# Substitutions in a minibinder against a YCII-related domain-containing protein

The target was a YCII-related domain-containing protein.

Target sequence: MAATPQVDFALDTYECIVLYPGPSGRALPEETVQRLQAEHLHHMQALQRRGFILVDGSVDGPAREPDPPIGFGLARTGSVDDVRSVMEADPAVQAGLYRVDVLTFLCPAGSLEFPLAAKQR

Starting minibinder: MSEIIRKLAEDTLDELREVFRKVVEEGEELQPENVVTDAAPMVALVRQGPVDEDLRKEIIEVFEEGADLMDPEEEDGKRLREHIEELKQ

Modelled complex:
């Protein structure tokens, strides 16, 4: 992995999910947007309850680019492709309200724990 | 379909069966919007790649259990029946 840093400690590997405004959001009626937002939340909560996603959340900040990210999550399935497939099945992504990238995330081993995923089971 | 995605699908179906059992056996109120919201991602996953015949049949059976508990003239009942027909192609 060309992006792996040269360090003297072990790394943990995760799949990170980055959520962005989608191409169709401005064209959708307000009631459709509200429904898709609720369906997205339900989908993410179900994925977290089932242990597929460890954590998800909203992100906000001054934009340096068009269409800055609006969400971030982490999974540890061992497969970026599986996580991408499941995120693409999200009704809000299917309708174009959101779009998603799924990437590999590396951090020092033991940096993260996920008590919210355990409590939601 | 990968084993990870298969497990996610089976867990979703198990949760739906438990919801339906509570409605039928314990008199809980069905929330049709939640059933449809669980169903739509499963249909999308089936469309993304091959799924074995047994899983497809299981998904259809569970969705039909849900549809039988819903008003066929209301939006959510219609949406779930549309998903069932899509899976039967």
């Amino acid at each position: 992995m060309a992006a792996t840093p040269q360090v003297d400690f072990a790394l943990d590997t995760y799949e990170c999910i980055v959520l962005y405004p989608g191409p169709s959001g401005r064209a959708l009626p307000e009631e459709t947007v509200q429904r898709l937002q609720a369906e997205h939340l339900h989908h993410m909560q179900a994925l977290q309850r089932r242990g597929f996603i460890l954590v998800d959340g909203s992100v906000d900040g001054p934009a340096r680019e068009p269409d800055p990210p609006i969400g971030f999550g982490l999974a540890r399935t061992g497969s970026v492709d599986d996580v991408r497939s499941v995120m693409e099945a999200d009704p809000a992504v299917q309708a174009g309200l959101y779009r998603v990238d799924v990437l590999t995330f590396l951090c020092p081993a033991g940096s993260l724990e996920f008590p919210l995923a355990a409590k939601q089971r | 379909m990968s084993e990870i995605i298969r497990k996610l699908a089976e867990d979703t179906l198990d949760e739906l069966r438990e919801v339906f059992r509570k409605v039928v056996e314990e008199g809980e109120e069905l929330q049709p919007e939640n059933v449809v919201t669980d169903a739509a991602p499963m249909v999308a996953l089936v469309r993304q790649g091959p799924v074995d015949e047994d899983l497809r049949k299981e998904i259809i059976e569970v969705f039909e259990e849900g549809a039988d508990l819903m008003d066929p003239e209301e939006e959510d009942g219609k949406r779930l029946r549309e998903h069932i027909e899509e899976l039967k192609q």

All structures here were computed, and every change in binding was a prediction rather than a measurement.

## Helix 2 and the surface around the target's His42

The first mutant combined T37L, P41V, R47Q and Q48L in the binder's helix 2. Thr37 had rested against the target's Glu39 and His42, and Pro41 against its His43, Ala89 and Pro91. Gln48 had hydrogen-bonded to target Ser85, while Arg47 had no steady partner on the target.

The mutant ranked about level with the starting design, which remained the current lead. Leu37 kept the same neighbours, Val41 lost Ala89, and Leu48 touched Ser85 without hydrogen bonding. Binder Arg79 also lost its salt bridge to target Glu39. Gains and losses may have cancelled.

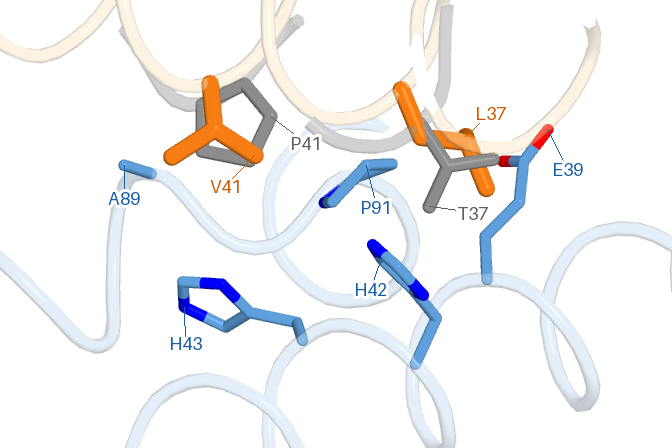
P41V and T37L near target Glu39, His42, His43, Ala89 and Pro91, with old side chains gray, new ones orange and target residues blue. Throughout, dashed lines are the polar contacts of just the one model drawn; the text follows the consensus of the predictions, so the two can differ.

D38E lengthened a binder aspartate that had touched and hydrogen-bonded to target His42. The substitution was predicted to boost binding and was carried forward. Glu38 kept the hydrogen bond and added a salt bridge to target Arg50. Its extra methylene probably let the carboxylate sit more comfortably between these partners.

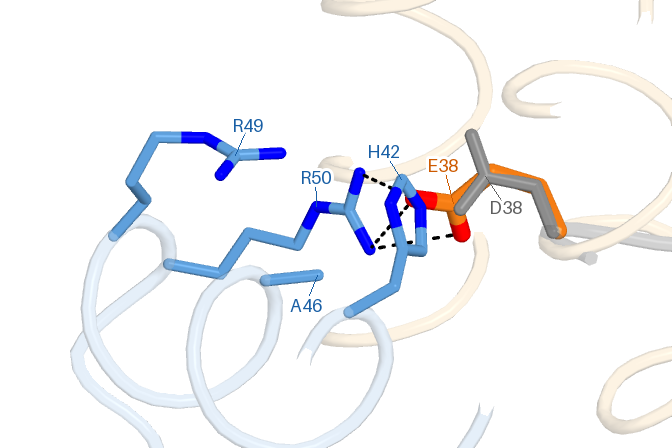
D38E beside target His42, Ala46, Arg49 and Arg50.

## The start of helix 1 and positions outside the interface

I4T, A9V, V19A and P50V came together. Of the binder residues replaced, only Ile4 had made steady contact with the target, at Phe52, Thr77 and Asp82.

The calculation favored this mutant, and it became the current lead. Thr4 retained Phe52 and Thr77, Val50 grazed target Ser85, and Val9 and Ala19 made no lasting contact. Elsewhere, binder Ala44 reached target Gln94, and binder Ile5 lost target Val86. These contacts did not clearly explain the gain, which may have reflected a small adjustment of the binder's own fold.

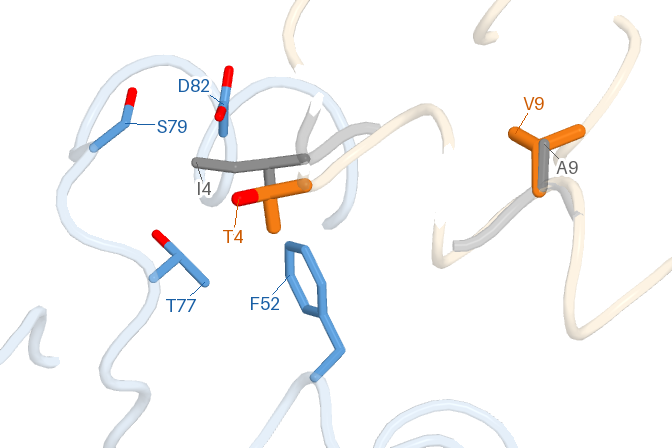
I4T and A9V, shown with target Phe52, Thr77, Ser79 and Asp82.

The next mutant carried T4I, E38D, V50L and E73N. Binder Thr4 had lain against target Phe52 and Thr77, and Glu38 had engaged target His42 and Arg50. Val50 had only brushed target Ser85, and Glu73 had no steady target contact.

It ranked lower and was set aside. Ile4 regained target Asp82, but binder Gln48 lost its hydrogen bonds to Ser85, and binder Leu45 lost target Val86. Asp38 still reached both His42 and Arg50, so that salt bridge did not strictly require glutamate. Loosening at the far end of helix 2 was a plausible cause, though no single substitution could be blamed.

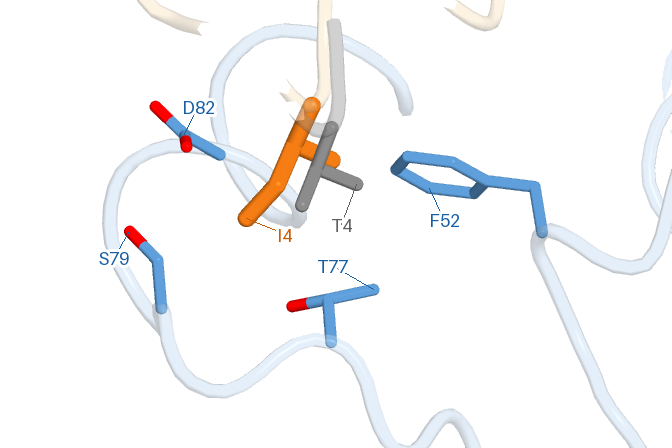
T4I near target Phe52, Thr77, Ser79 and Asp82.

F20Y added a hydroxyl to binder Phe20, which had no persistent contact with the target. Predicted binding was essentially unchanged, and Phe20 stayed. Tyr20 likewise found no partner on the target, which probably explained the indifference.

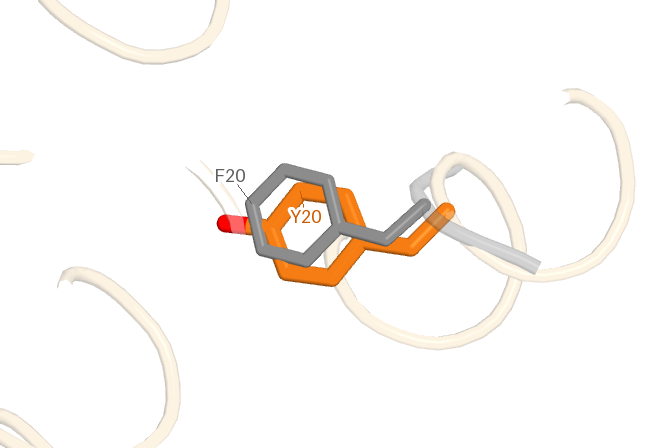
F20Y in the binder, with no target residue close enough to be drawn.

## Helix 1 along the target's Arg50 and Phe52

E15F put an aromatic ring in place of binder Glu15, which had formed salt bridges with target Arg49 and Arg50. The calculation showed no clear preference, and the current lead stood. Phe15 lay against Arg50. Aromatic rings often associate with arginine, so this contact may have compensated for the lost charge pairing.

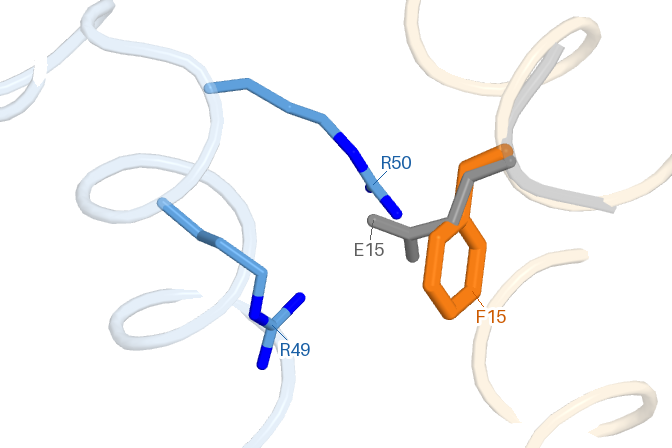
E15F beside target Arg49 and Arg50.

D11T removed the charge from binder Asp11, a neighbour of target Arg50. This mutant ranked about the same and was not adopted. Thr11 still touched Arg50, and binder Glu15 also settled against that arginine. Because Asp11 had formed no salt bridge to the target, its charge had probably contributed little.

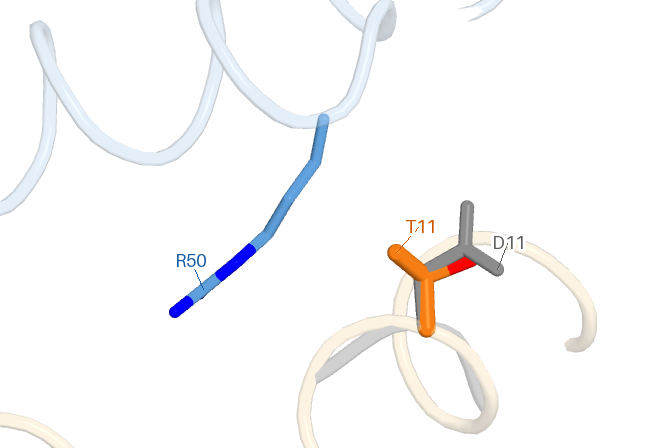
D11T next to target Arg50.

L8V, E15D, A44L and Q48T were made together. Binder Leu8 had nestled among target Leu47, Arg50, Phe52 and Val86. Glu15 had paired with the target's Arg49 and Arg50, Ala44 had touched its Ala89 and Gln94, and Gln48 had hydrogen-bonded to its Ser85.

The combination was predicted to diminish binding sharply and was dropped. Val8 reached only Phe52, and Thr48 lost steady contact altogether. Asp15 paired with target Arg50 and Arg121. Leu44 added target Pro91, but binder Pro41 and Leu45 lost Ala89 and Val86, respectively. Valine probably underfilled a hydrophobic patch, and bulk at position 44 may have displaced helix 2, although these effects were not separated.

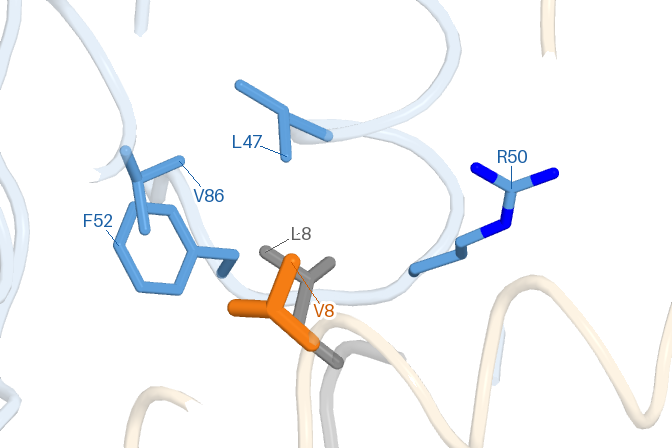
L8V among target Leu47, Arg50, Phe52 and Val86.

Another mutant joined L8Q, E38M, A44R and R79K. Binder Leu8 had occupied that largely hydrophobic patch, Glu38 had linked target His42 and Arg50, and Ala44 had faced target Ala89 and Gln94. Arg79 had paired with target Glu39, close to the like charge of target Arg35.

The calculation strongly disfavored it, leaving the current lead in place. The binder could not be positioned reliably, so no new contacts could be read. A polar amide in the hydrophobic patch, the missing carboxylate at 38 and a long charged side chain at 44 were all possible causes.

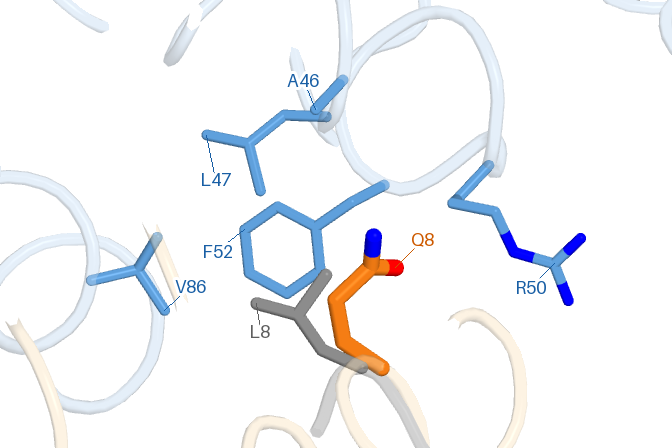
L8Q with target Ala46, Leu47, Arg50, Phe52 and Val86.

T4I was then made alone, at the binder threonine touching target Phe52 and Thr77. The ranking hardly moved, and Thr4 was retained. Ile4 added contact with target Asp82, but either β-branched side chain seemed to fit. This suggested that the earlier gain and loss involving position 4 had owed more to the accompanying substitutions.

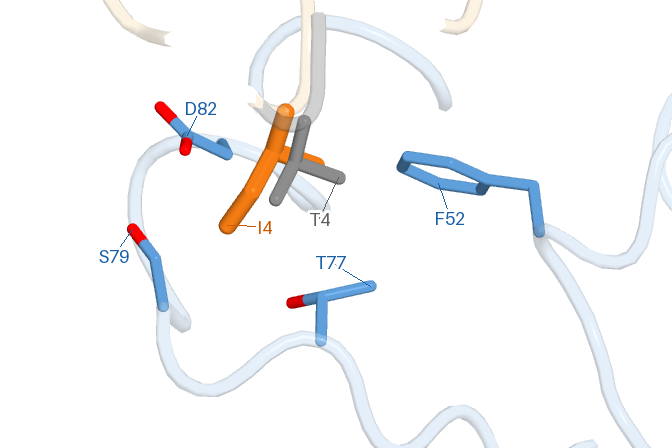
T4I alongside target Phe52, Thr77, Ser79 and Asp82.

## The face formed by helices 1 and 2

S2L, E15W, T37Y and Q48H replaced polar residues across the binder. Ser2 had hydrogen-bonded to the target's Asp82, and Gln48 to its Ser85. Glu15 had paired with target Arg49 and Arg50, while Thr37 had touched target Glu39 and His42.

This mutant ranked far lower and was discarded. Leu2 and Trp15 merely leaned on Asp82 and Arg50, respectively. New hydrogen bonds ran from Tyr37 to target Gln45 and the Ala46 backbone, from His48 to target Gln94, and from binder Thr4 to Asp82. However, the bonds to Ser85 disappeared, and binder Thr12 lost Arg50. The bulkier side chains probably shifted the binder, creating contacts that did not repay those broken.

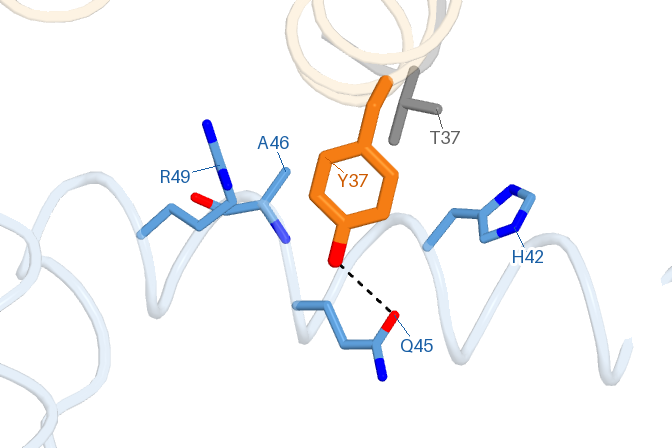
T37Y near target His42, Gln45, Ala46 and Arg49, with the old binder laid onto the new pose.

T12Y, P41G, A44M and Q48N followed. Binder Thr12 and Gln48 had hydrogen-bonded to target Arg50 and Ser85, respectively. Pro41 had met the target's His43, Ala89 and Pro91, and Ala44 its Ala89 and Gln94.

Together they were predicted to diminish binding greatly, and none was kept. No trustworthy arrangement of the complex emerged, so any explanation rested on general chemistry. Tyrosine and methionine could have crowded sites held by small residues, glycine could have loosened helix 2, and asparagine might have fallen short of Ser85.

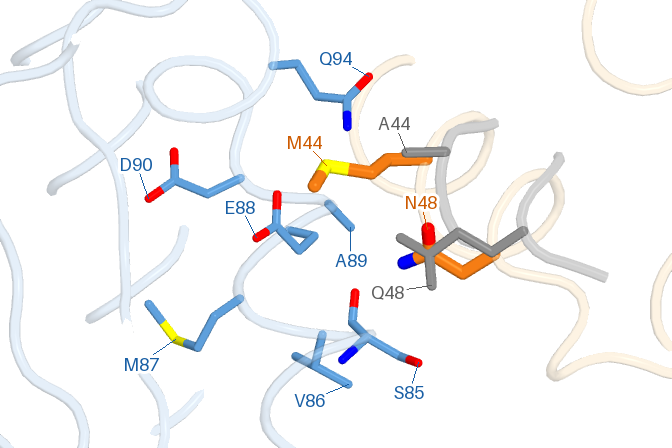
A44M and Q48N near target Ser85, Glu88, Ala89 and Gln94, with the mutant laid onto the earlier design's pose.

P41V by itself replaced the binder proline that lay against target His43, Ala89 and Pro91. The mutant ranked higher and became the current lead. Val41 kept His43 and Pro91 but lost Ala89, so added contacts were not the explanation. Valine may have fitted more snugly, or steadied helix 2 by supplying the backbone NH that proline lacks. In the first mutant, the other substitutions or the different background may have masked this benefit.

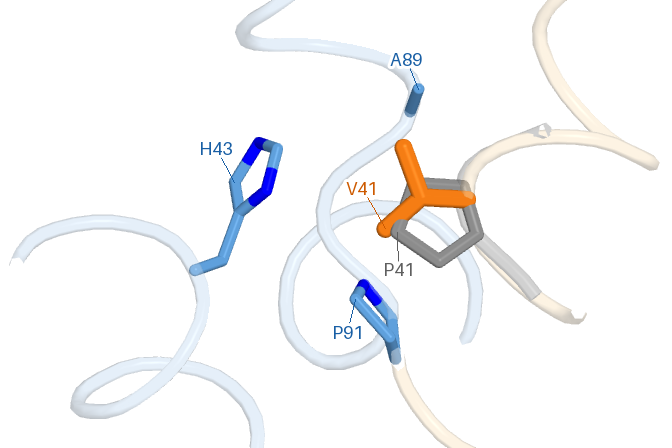
P41V against target His43, Ala89 and Pro91.

## Polar contacts with the target's arginines, Glu39 and His42

E15W, now alone, exchanged the binder glutamate paired with target Arg49 and Arg50 for tryptophan. It was neither favored nor disfavored by the calculation, so Glu15 remained. Trp15 rested against target His42 and Arg50. As with phenylalanine, ring contact apparently made up for the salt bridges, or those bridges had been worth little.

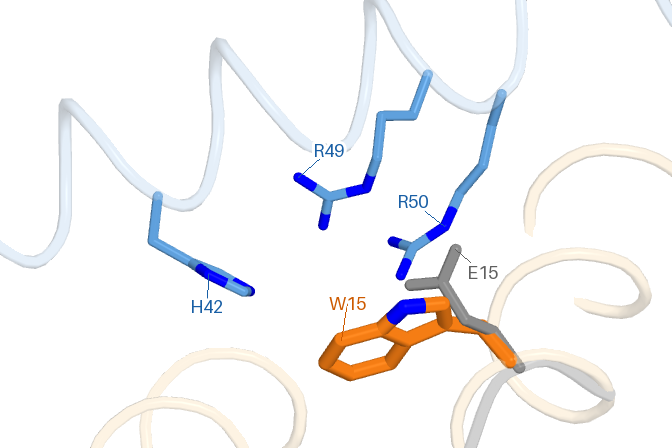
E15W near target His42, Arg49 and Arg50.

R79S shortened the arginine in binder helix 4 that had paired with target Glu39 while touching target Arg35. Predicted binding stayed about level, and the substitution was not carried forward. Ser79 had no steady target contact. Relief from repulsion by Arg35 may have offset the lost attraction to Glu39.

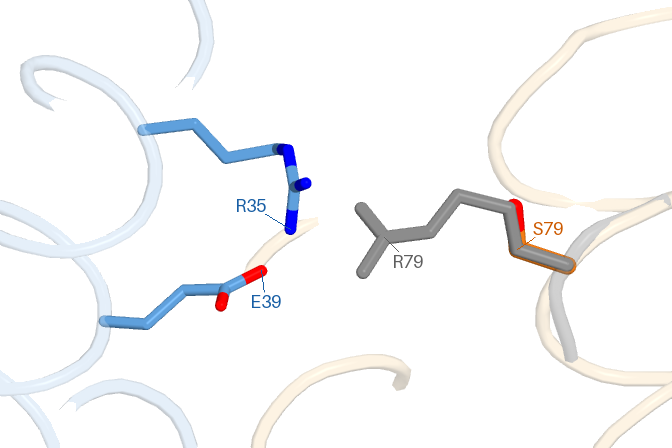
R79S with target Arg35 and Glu39.

N34S trimmed binder Asn34, which had touched and hydrogen-bonded to target His42. The mutant ranked alongside the current lead and did not replace it. Ser34 only skimmed His42, suggesting that the hydrogen bond had added little, perhaps because binder Glu38 also engaged that histidine.

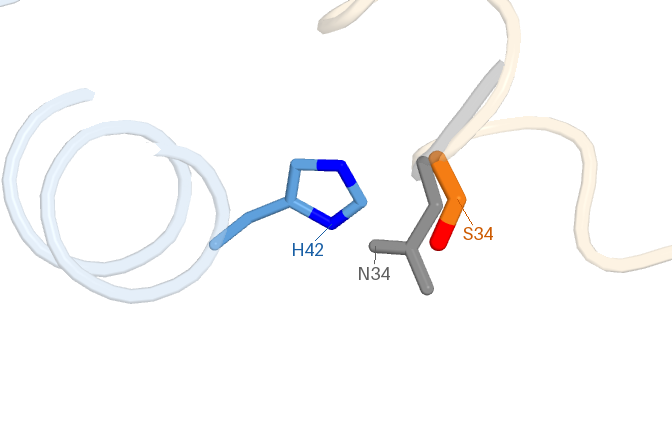
N34S beside target His42.

## The whole interface

The best design overall carried I4T, A9V, V19A, D38E, P41V and P50V, and ranked far higher than the start, with a confidently predicted interface.

Final sequence: MSETIRKLVEDTLDELREAFRKVVEEGEELQPENVVTEAAVMVALVRQGVVDEDLRKEIIEVFEEGADLMDPEEEDGKRLREHIEELKQ

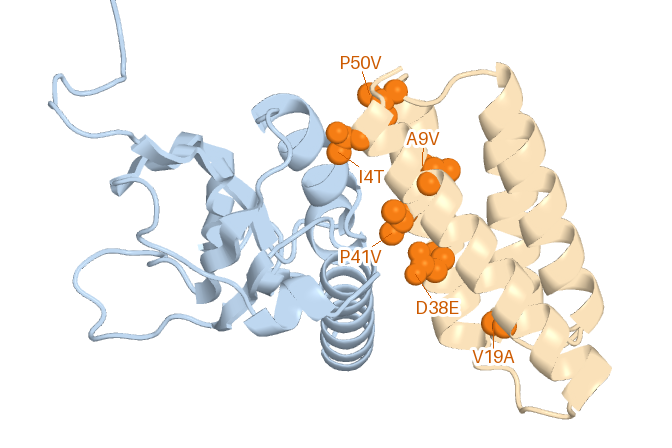
The whole final complex, with the target pale blue, the binder pale orange and side chains that differ from the start as orange spheres.

The predictions favored a binder with glutamate at 38, between target His42 and Arg50, and a compact hydrophobic valine at 41, against target His43 and Pro91. Only these substitutions improved the ranking when made alone.

The favored designs also kept Leu8 in the patch formed by target Leu47, Phe52 and Val86, a small Ala44 facing target Ala89, and hydrogen bonds from Thr12 to target Arg50 and from Gln48 to target Ser85. That evidence came from combined substitutions and was less certain, particularly as one mutant containing Q48L held level. Binder positions 4, 11, 15, 20, 34 and 79 tolerated the single substitutions tried.

The combinations to avoid, according to the predictions, were those that made position 8 smaller or polar, or put bulky side chains at 12 or 44 or an aromatic ring at 37, while also changing the binder's established hydrogen-bonding residues.